Client: What is the target, and where is its site?

Consultant: It is a HEPN domain-containing protein from Selenomonas sp. The site is a mostly helical surface with adjoining loops, mixing charged, polar and nonpolar side chains.

Client: Here is the target sequence: MSGDETLLDIAKRNFVTAETMMKLVEADDGYLNVVGYHAEQAIELAIKHYLETHGIKYPMTHDISQLTARIPDEAMEPFEDIENSAANITNMEAKTRYIKNYRLSRRIVEKALHQAEGIIKWLANESAGDKDK

And here is the starting design, a 77-residue minibinder: MIRLKREIKFIANQLILAGRRLIEELGIDPETVANAAVAALRQWVEDKAKSLSEEERRAFYALREEAAEQMRRRLLQ

Computed backbone of the complex, before any changes:
Amino acid sequence: MSGDETLLDIAKRNFVTAETMMKLVEADDGYLNVVGYHAEQAIELAIKHYLETHGIKYPMTHDISQLTARIPDEAMEPFEDIENSAANITNMEAKTRYIKNYRLSRRIVEKALHQAEGIIKWLANESAGDKDK
Amino acid sequence: MIRLKREIKFIANQLILAGRRLIEELGIDPETVANAAVAALRQWVEDKAKSLSEEERRAFYALREEAAEQMRRRLLQ
Repeated sequence: MSGDETLLDIAKRNFVTAETMMKLVEADDGYLNVVGYHAEQAIELAIKHYLETHGIKYPMTHDISQLTARIPDEAMEPFEDIENSAANITNMEAKTRYIKNYRLSRRIVEKALHQAEGIIKWLANESAGDKDK
Repeated sequence: MIRLKREIKFIANQLILAGRRLIEELGIDPETVANAAVAALRQWVEDKAKSLSEEERRAFYALREEAAEQMRRRLLQ
């Protein structure tokens, strides 16, 4: 495959996967964990994409708050909602792989989907915002 | 002001993650963990406040109370 792929491209695929799997939750609520896992991956990759494209080094971690801590104060506004939810988002990756009978709540998963969508859309439009200051 | 708010949020998120591990992996009572997390936040705030102006300190203490309430809610849910 081409070497042109970005972390935002990978984030978008995780978001689409999460959005699609959400349709299965009505039949089997075990899919809440699948949706949450992919929503976390979408958010994590979106943040890493921002940091990478702005030349900001970041640790190799799934800890959302450690990633958002690297964002400059002046650029923080679009990430603020994610920062407020960082522990919940981090746990969607940490707790959904191995823990039997664990279920993410529908409300928290829906919020994470909304947050993933919002940050991905914002990143897609960032070049226009940067020029406007 | 923005930096102080972000520092509190970072510490609070880290304490929530650590506290959840204590509850879920070690079976420690959630109320005990929440009290310890709030105490740790308060100690961190007191240490940081020593370097702040009076106005910054007052704002910081307000942020502390907001963060402590949220931390307890997330650990006791």

Consultant: Nothing here comes from an assay; all structures and effects on binding are a model's predictions. Each design edits the running best, initially your starting sequence, and is compared with it.

Client: What does E24D + R74S do?

Consultant: The modelled interface improves greatly, making this the running best. The starting binder has no reliable placement on the target. Now its Asp24, in helix 1, forms a salt bridge with target Lys95, while Ser74, in helix 3, grazes target Asn88. A shorter acid may suit that lysine, or removing a bulky arginine may ease the fit; neither edit can be credited alone.

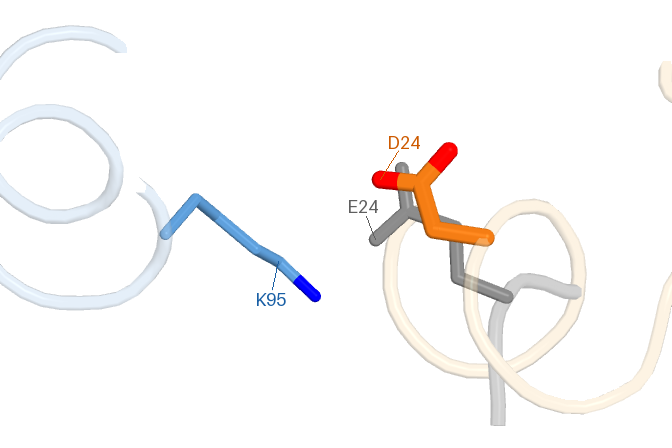
E24D beside target Lys95, with the old side chain gray, the new one orange and target residues blue. The close-ups each come from a single predicted structure, whose polar contacts are dashed; the text follows the consensus of the predictions, so the two can differ.

Client: What about Q77Y, at the binder's tail?

Consultant: It is predicted to be tolerated, with no real gain, so the running best stays. Gln77 only brushes target Ile108, and the tyrosine finds no lasting partner, suggesting that this end contributes little.

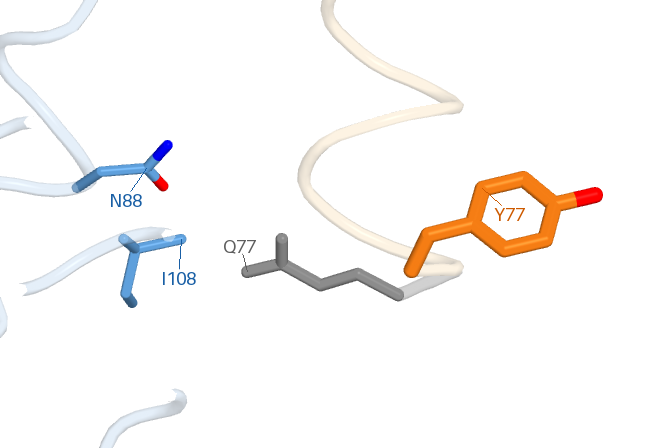
Q77Y with target Asn88 and Ile108.

Client: And R6Q, early in helix 1?

Consultant: That is predicted to destabilize the complex severely. Binder Arg6 donates hydrogen bonds to the backbone of target Thr68 and Ile71, forms salt bridges with Asp73 and Glu83, and rests against Met76. With glutamine, the binder cannot be placed reliably. A shorter, neutral side chain probably cannot span that network.

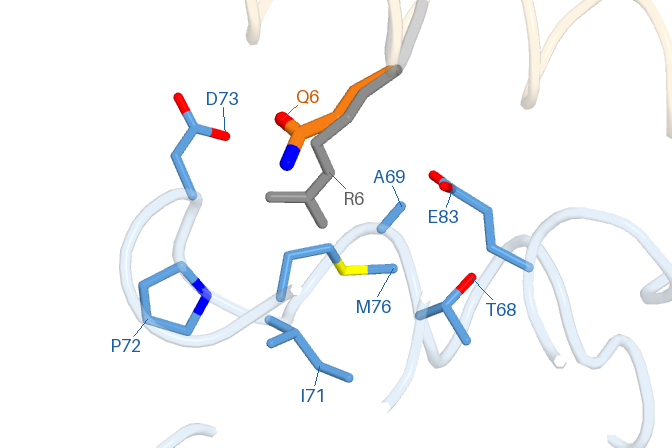
R6Q laid onto the earlier design's pose, with target residues including Thr68, Ile71, Asp73, Met76 and Glu83.

Client: How does N13Y fare, midway along that helix?

Consultant: It is strongly disfavored by the calculation. Binder Asn13 nestles against target Ser65, Ala86 and Ala87, and hydrogen-bonds to the backbone of Glu83 and Ala87. The tyrosine variant has no well-defined docking position. A small amide suits such a close approach to the target's main chain, where a ring probably lacks room.

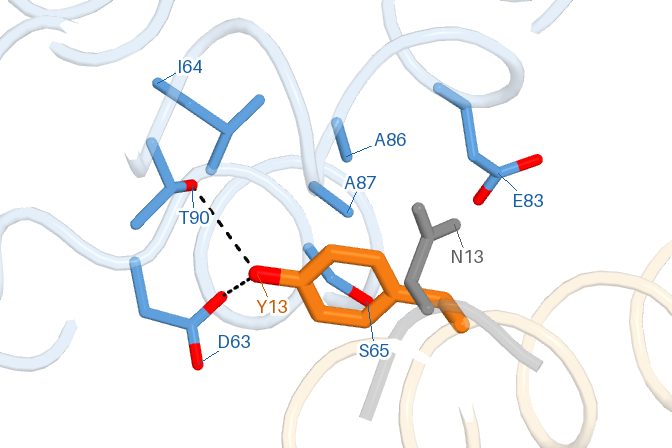
N13Y with target residues including Ser65, Glu83, Ala86 and Ala87.

Client: What happens with N13Y + E25W?

Consultant: The modelled interface deteriorates sharply. Binder Glu25, farther along helix 1, has only a glancing contact with target Lys95 to lose, whereas Asn13 has its backbone hydrogen bonds. No dependable arrangement emerges. N13Y does comparable harm alone, and the tryptophan does not rescue it.

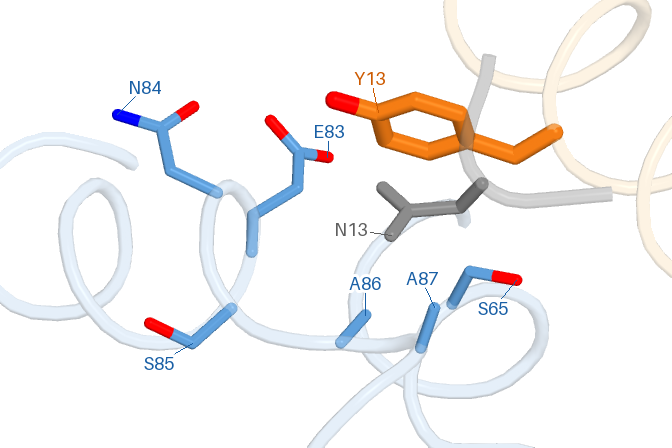
N13Y with target Ser65 and the stretch from Glu83 to Ala87.

Client: What is the effect of F10L + Q77H?

Consultant: Together they are predicted to be very damaging. Binder Phe10, in helix 1, lays its ring against target Ser65, Gln66 and Ala69, and the edited binder has no clear position on the target. Leucine is also nonpolar, but may cover that patch less well than a broad, flat ring. Gln77 only grazes target Ile108 and can give way to tyrosine, so F10L is the likelier cause, though it is not isolated.

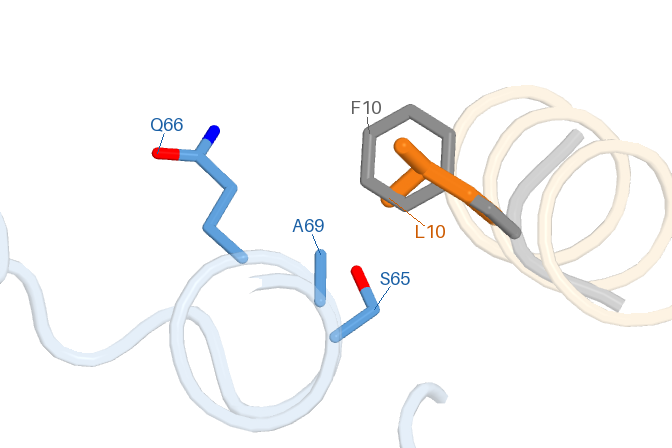
F10L with target Ser65, Gln66 and Ala69.

Client: And E25L?

Consultant: This is expected to be neither a stronger nor a weaker binder, and it is not carried forward. Leucine gives up the faint contact with target Lys95 and gains no steady replacement. Binder Arg20 now lies near that lysine, bringing positive charges together, but with little apparent net effect.

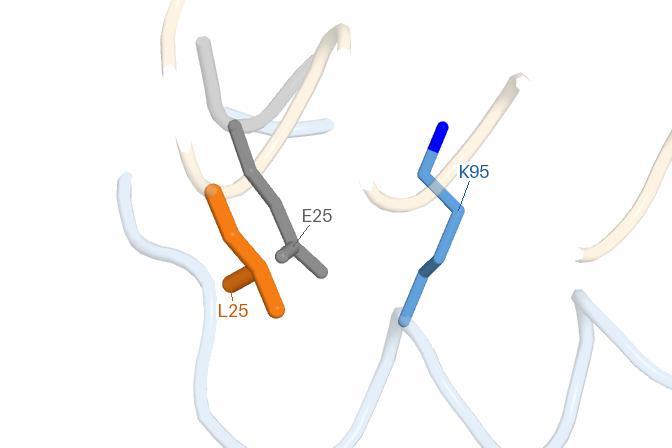
E25L with target Lys95.

Client: What about Q14Y, also in helix 1?

Consultant: It is predicted to be damaging. Binder Gln14 hydrogen-bonds to target Asp63 and Ser65, while tyrosine holds no persistent contact. Binder Asn13 also loses its packing against Ser65. The flexible amide seems to reach these polar partners in a way the rigid ring cannot.

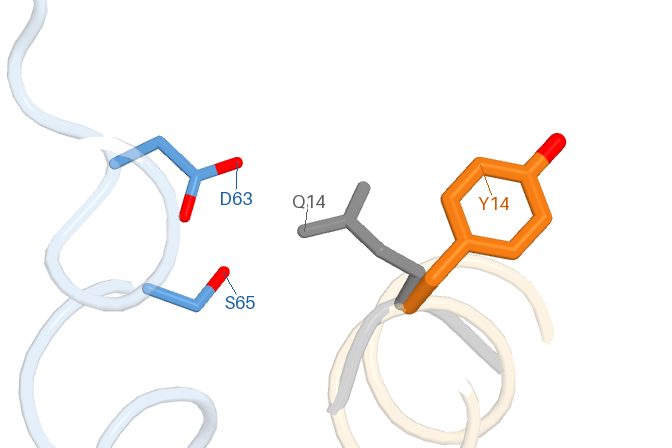
Q14Y with target Asp63 and Ser65.

Client: How does K9I do?

Consultant: It is predicted to stabilize the complex and joins the running best. Binder Lys9, in helix 1, forms salt bridges with target Glu80 and Glu83, lies against Glu83 and hydrogen-bonds to Asn84. Isoleucine simply packs against Glu83 and Asn84. Exposed salt bridges compete with water and restrain flexible side chains, so compact nonpolar packing may be the better bargain here.

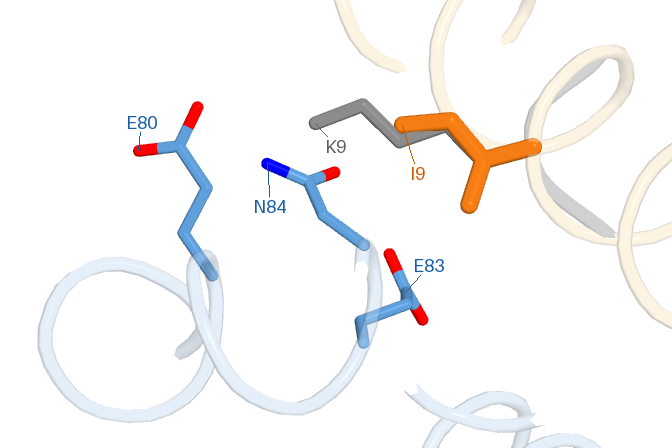
K9I with target Glu80, Glu83 and Asn84.

Client: What comes of R6H + L17I?

Consultant: This is expected to be a much weaker binder, with no trustworthy bound position. Histidine is shorter than arginine and mostly uncharged, so it probably cannot join target Asp73 and Glu83 as Arg6 does. Isoleucine's different branching might also disturb helix 1 where Leu17 meets target Ala87 and Thr90. Their effects cannot be separated.

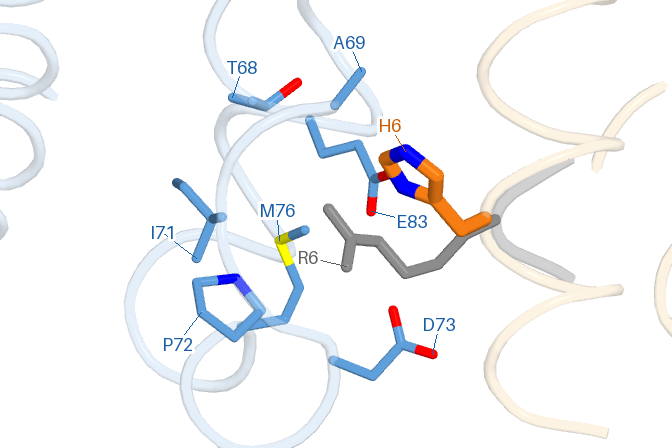
R6H with target residues including Thr68, Ile71, Asp73 and Glu83.

Client: And F10Y + L17M?

Consultant: The modelled interface deteriorates. Binder Phe10, in helix 1, lies against target Ser65, Gln66 and Ala69; tyrosine keeps Ser65 and Ala69 but loses Gln66. Met17 retains leucine's contacts with target Ala87 and Thr90 and adds Asp63. The cost could come from accommodating the hydroxyl or from ordering a flexible methionine. Reaching a new partner does not guarantee improvement.

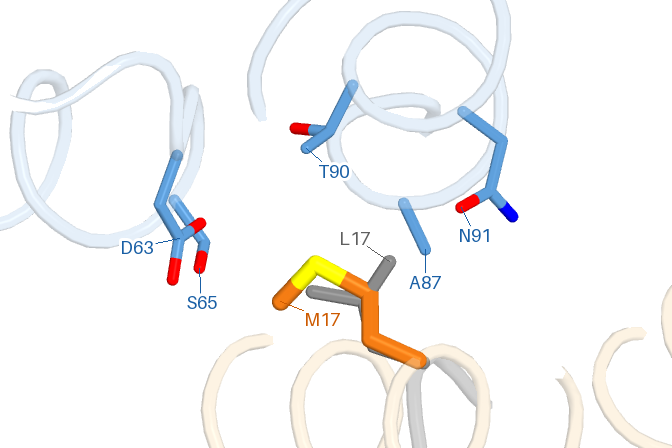
L17M with target residues including Asp63, Ala87 and Thr90.

Client: What about R6K + R20K?

Consultant: The pair is predicted to be highly damaging, leaving the binder's placement uncertain. Binder Arg20, in helix 1, only skims target Asn91 and Lys95, so the well-connected Arg6 is the likelier cause, though it is not isolated. Lysine keeps the charge but lacks arginine's flat guanidinium group, which can donate hydrogen bonds in several directions.

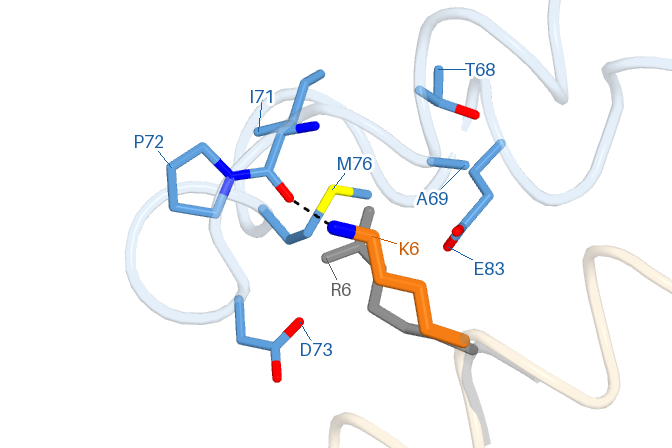
R6K with target residues including Thr68, Ile71, Asp73 and Glu83.

Client: How does R6Y + Q70M turn out?

Consultant: It is heavily disfavored by the calculation. The binder sits differently, and Tyr6 has no steady contact in place of arginine's salt bridges and backbone bonds. Binder position 70, in helix 3, has no lasting partner as glutamine or methionine. That points toward the loss of Arg6, without proving it.

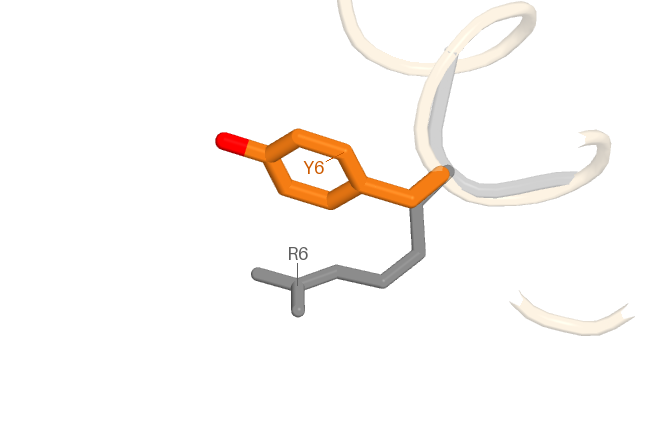
R6Y with the old binder laid onto the new pose and no target residue near enough to draw.

Client: And F10Y + N13S?

Consultant: These edits are predicted to destabilize the complex greatly. Here Tyr10 keeps phenylalanine's partners, but Ser13 merely brushes target Ser65, Ala86 and Ala87, without asparagine's backbone hydrogen bonds. Elsewhere, binder Arg6 gains packing against target Glu83, while binder Ile2 loses it against Asp73. Serine may be too short for its position, although the tyrosine could share the blame.

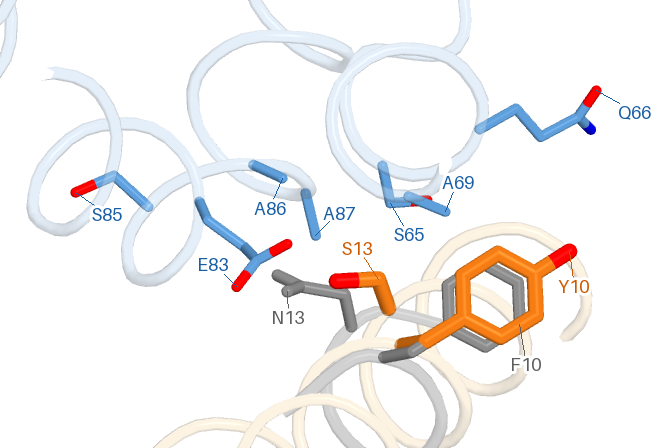
F10Y + N13S with target residues including Ser65, Gln66, Ala69, Ala86 and Ala87.

Client: What does R6M + R73W give?

Consultant: A far weaker binder is expected, and no convincing complex emerges. Methionine offers length but neither the charge nor the hydrogen-bond donors that Arg6 presents to the target's acids and backbone. Binder Arg73, in helix 3, has no steady target contact to lose, though tryptophan there could affect the binder itself.

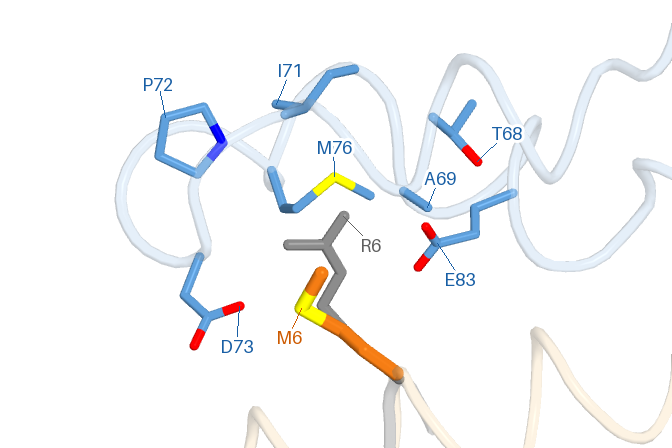
R6M laid onto the earlier design's pose, with target residues including Asp73, Met76 and Glu83.

Client: What about I16P + Q70E?

Consultant: The combination is predicted to be damaging. Binder Pro16 still touches target Ala87, as isoleucine does, and the previously unengaged position 70 gains a hydrogen bond to target Asn88. However, binder Asn13 loses its packing against target Ser65. Proline lacks the backbone hydrogen that a helix uses for bonding, so it may distort helix 1.

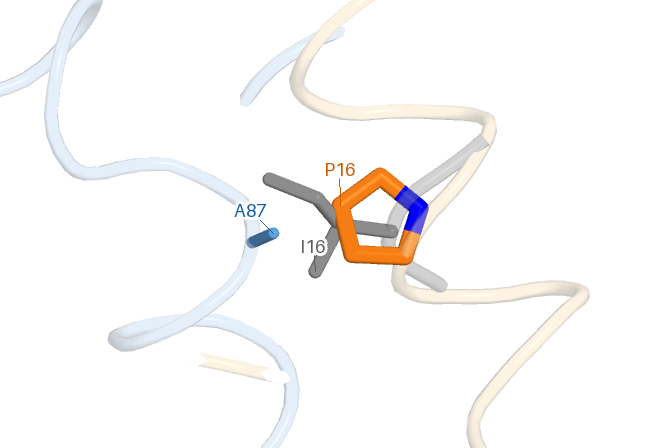
I16P with target Ala87.

Client: And A12K + R20S?

Consultant: This pair is predicted to be highly advantageous and becomes the running best. In helix 1, Ala12 has no steady partner, whereas Lys12 hydrogen-bonds to both the side chain and backbone of target Asn84. Ser20 replaces arginine's faint contacts at target Asn91 and Lys95 with a hydrogen bond to Asn91. Binder Asp24 also gains packing against target Ile99, while binder Lys5 loses its salt bridge to Glu80 and Ile9 its contact with Asn84. Longer reach at position 12 and less bulk and positive charge at 20 may both help, but neither is isolated.

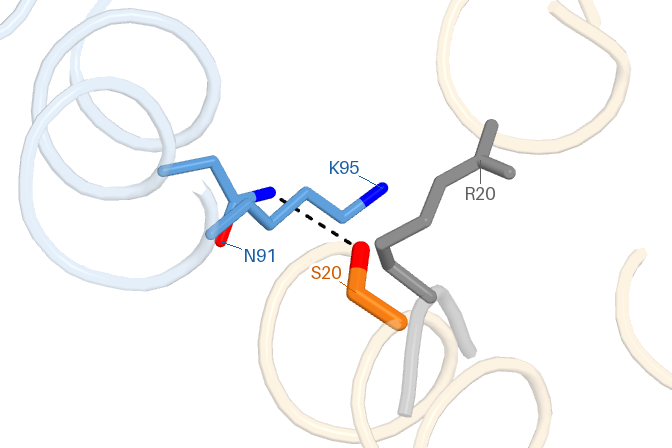
R20S with target Asn91 and Lys95.

Client: How does K12Y + N13W fare?

Consultant: The modelled interface deteriorates drastically, and the binder has no reliable placement. The edits remove the side chains that hydrogen-bond to target Asn84 and the backbone of Glu83 and Ala87. Crowding by tryptophan would fit the N13Y result, though losing Lys12 may contribute.

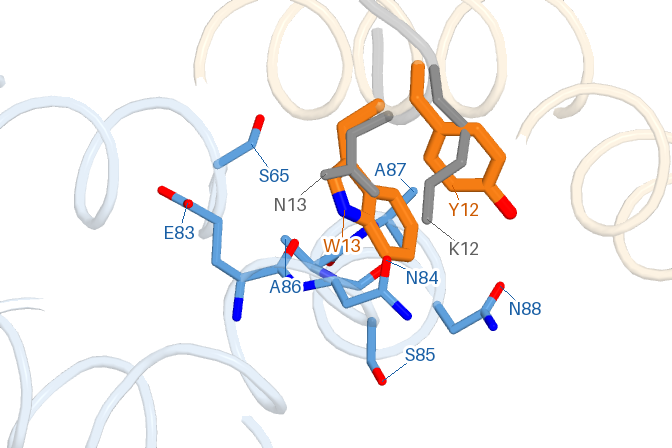
K12Y + N13W laid onto the earlier design's pose, with target Ser65 and the stretch from Glu83 to Asn88.

Client: Which design is best overall?

Consultant: The one carrying K9I + A12K + R20S + E24D + R74S. It has a confidently modelled interface and is expected to be a far stronger binder than the start.

Its sequence is: MIRLKREIIFIKNQLILAGSRLIDELGIDPETVANAAVAALRQWVEDKAKSLSEEERRAFYALREEAAEQMRRSLLQ

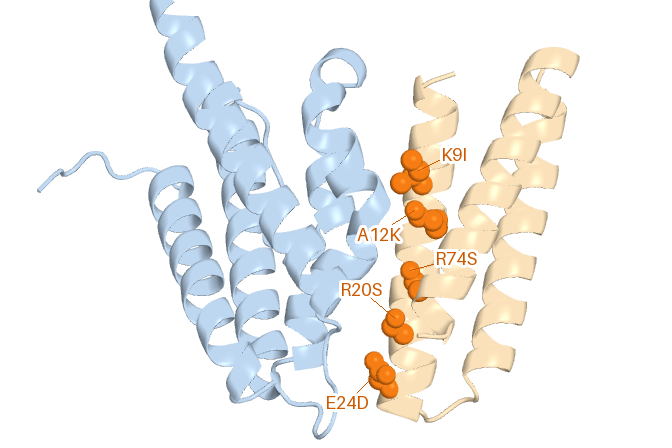
The final complex, with the target pale blue, the binder pale orange and side chains that differ from the start as orange spheres.

Client: So what does this target want from a binder?

Consultant: The predictions favor an interface carried by helix 1, with Arg6 and Asn13 as its apparent anchors. Arginine joins target Asp73, Glu83 and nearby backbone, while asparagine fits closely against the backbone of Glu83 and Ala87. Every design replacing either fares far worse. Binder Gln14 supplies an amide for target Asp63 and Ser65, and the binder's Ile9, Phe10, Ile16 and Leu17 provide nonpolar packing, with Ile2 and Arg3 meeting target Asp73.

They also favor, as pairs, a long donor at Lys12 with a small polar Ser20, facing target Asn84 and Asn91, and a short acid at Asp24 with a small Ser74, which end up bonded to target Lys95 and Asn88. Binder positions 25 and 77 appear permissive. The calculations argue against aromatic rings at 13 or 14 and, less directly, against replacing Phe10, putting proline within helix 1 or treating lysine as a substitute for Arg6.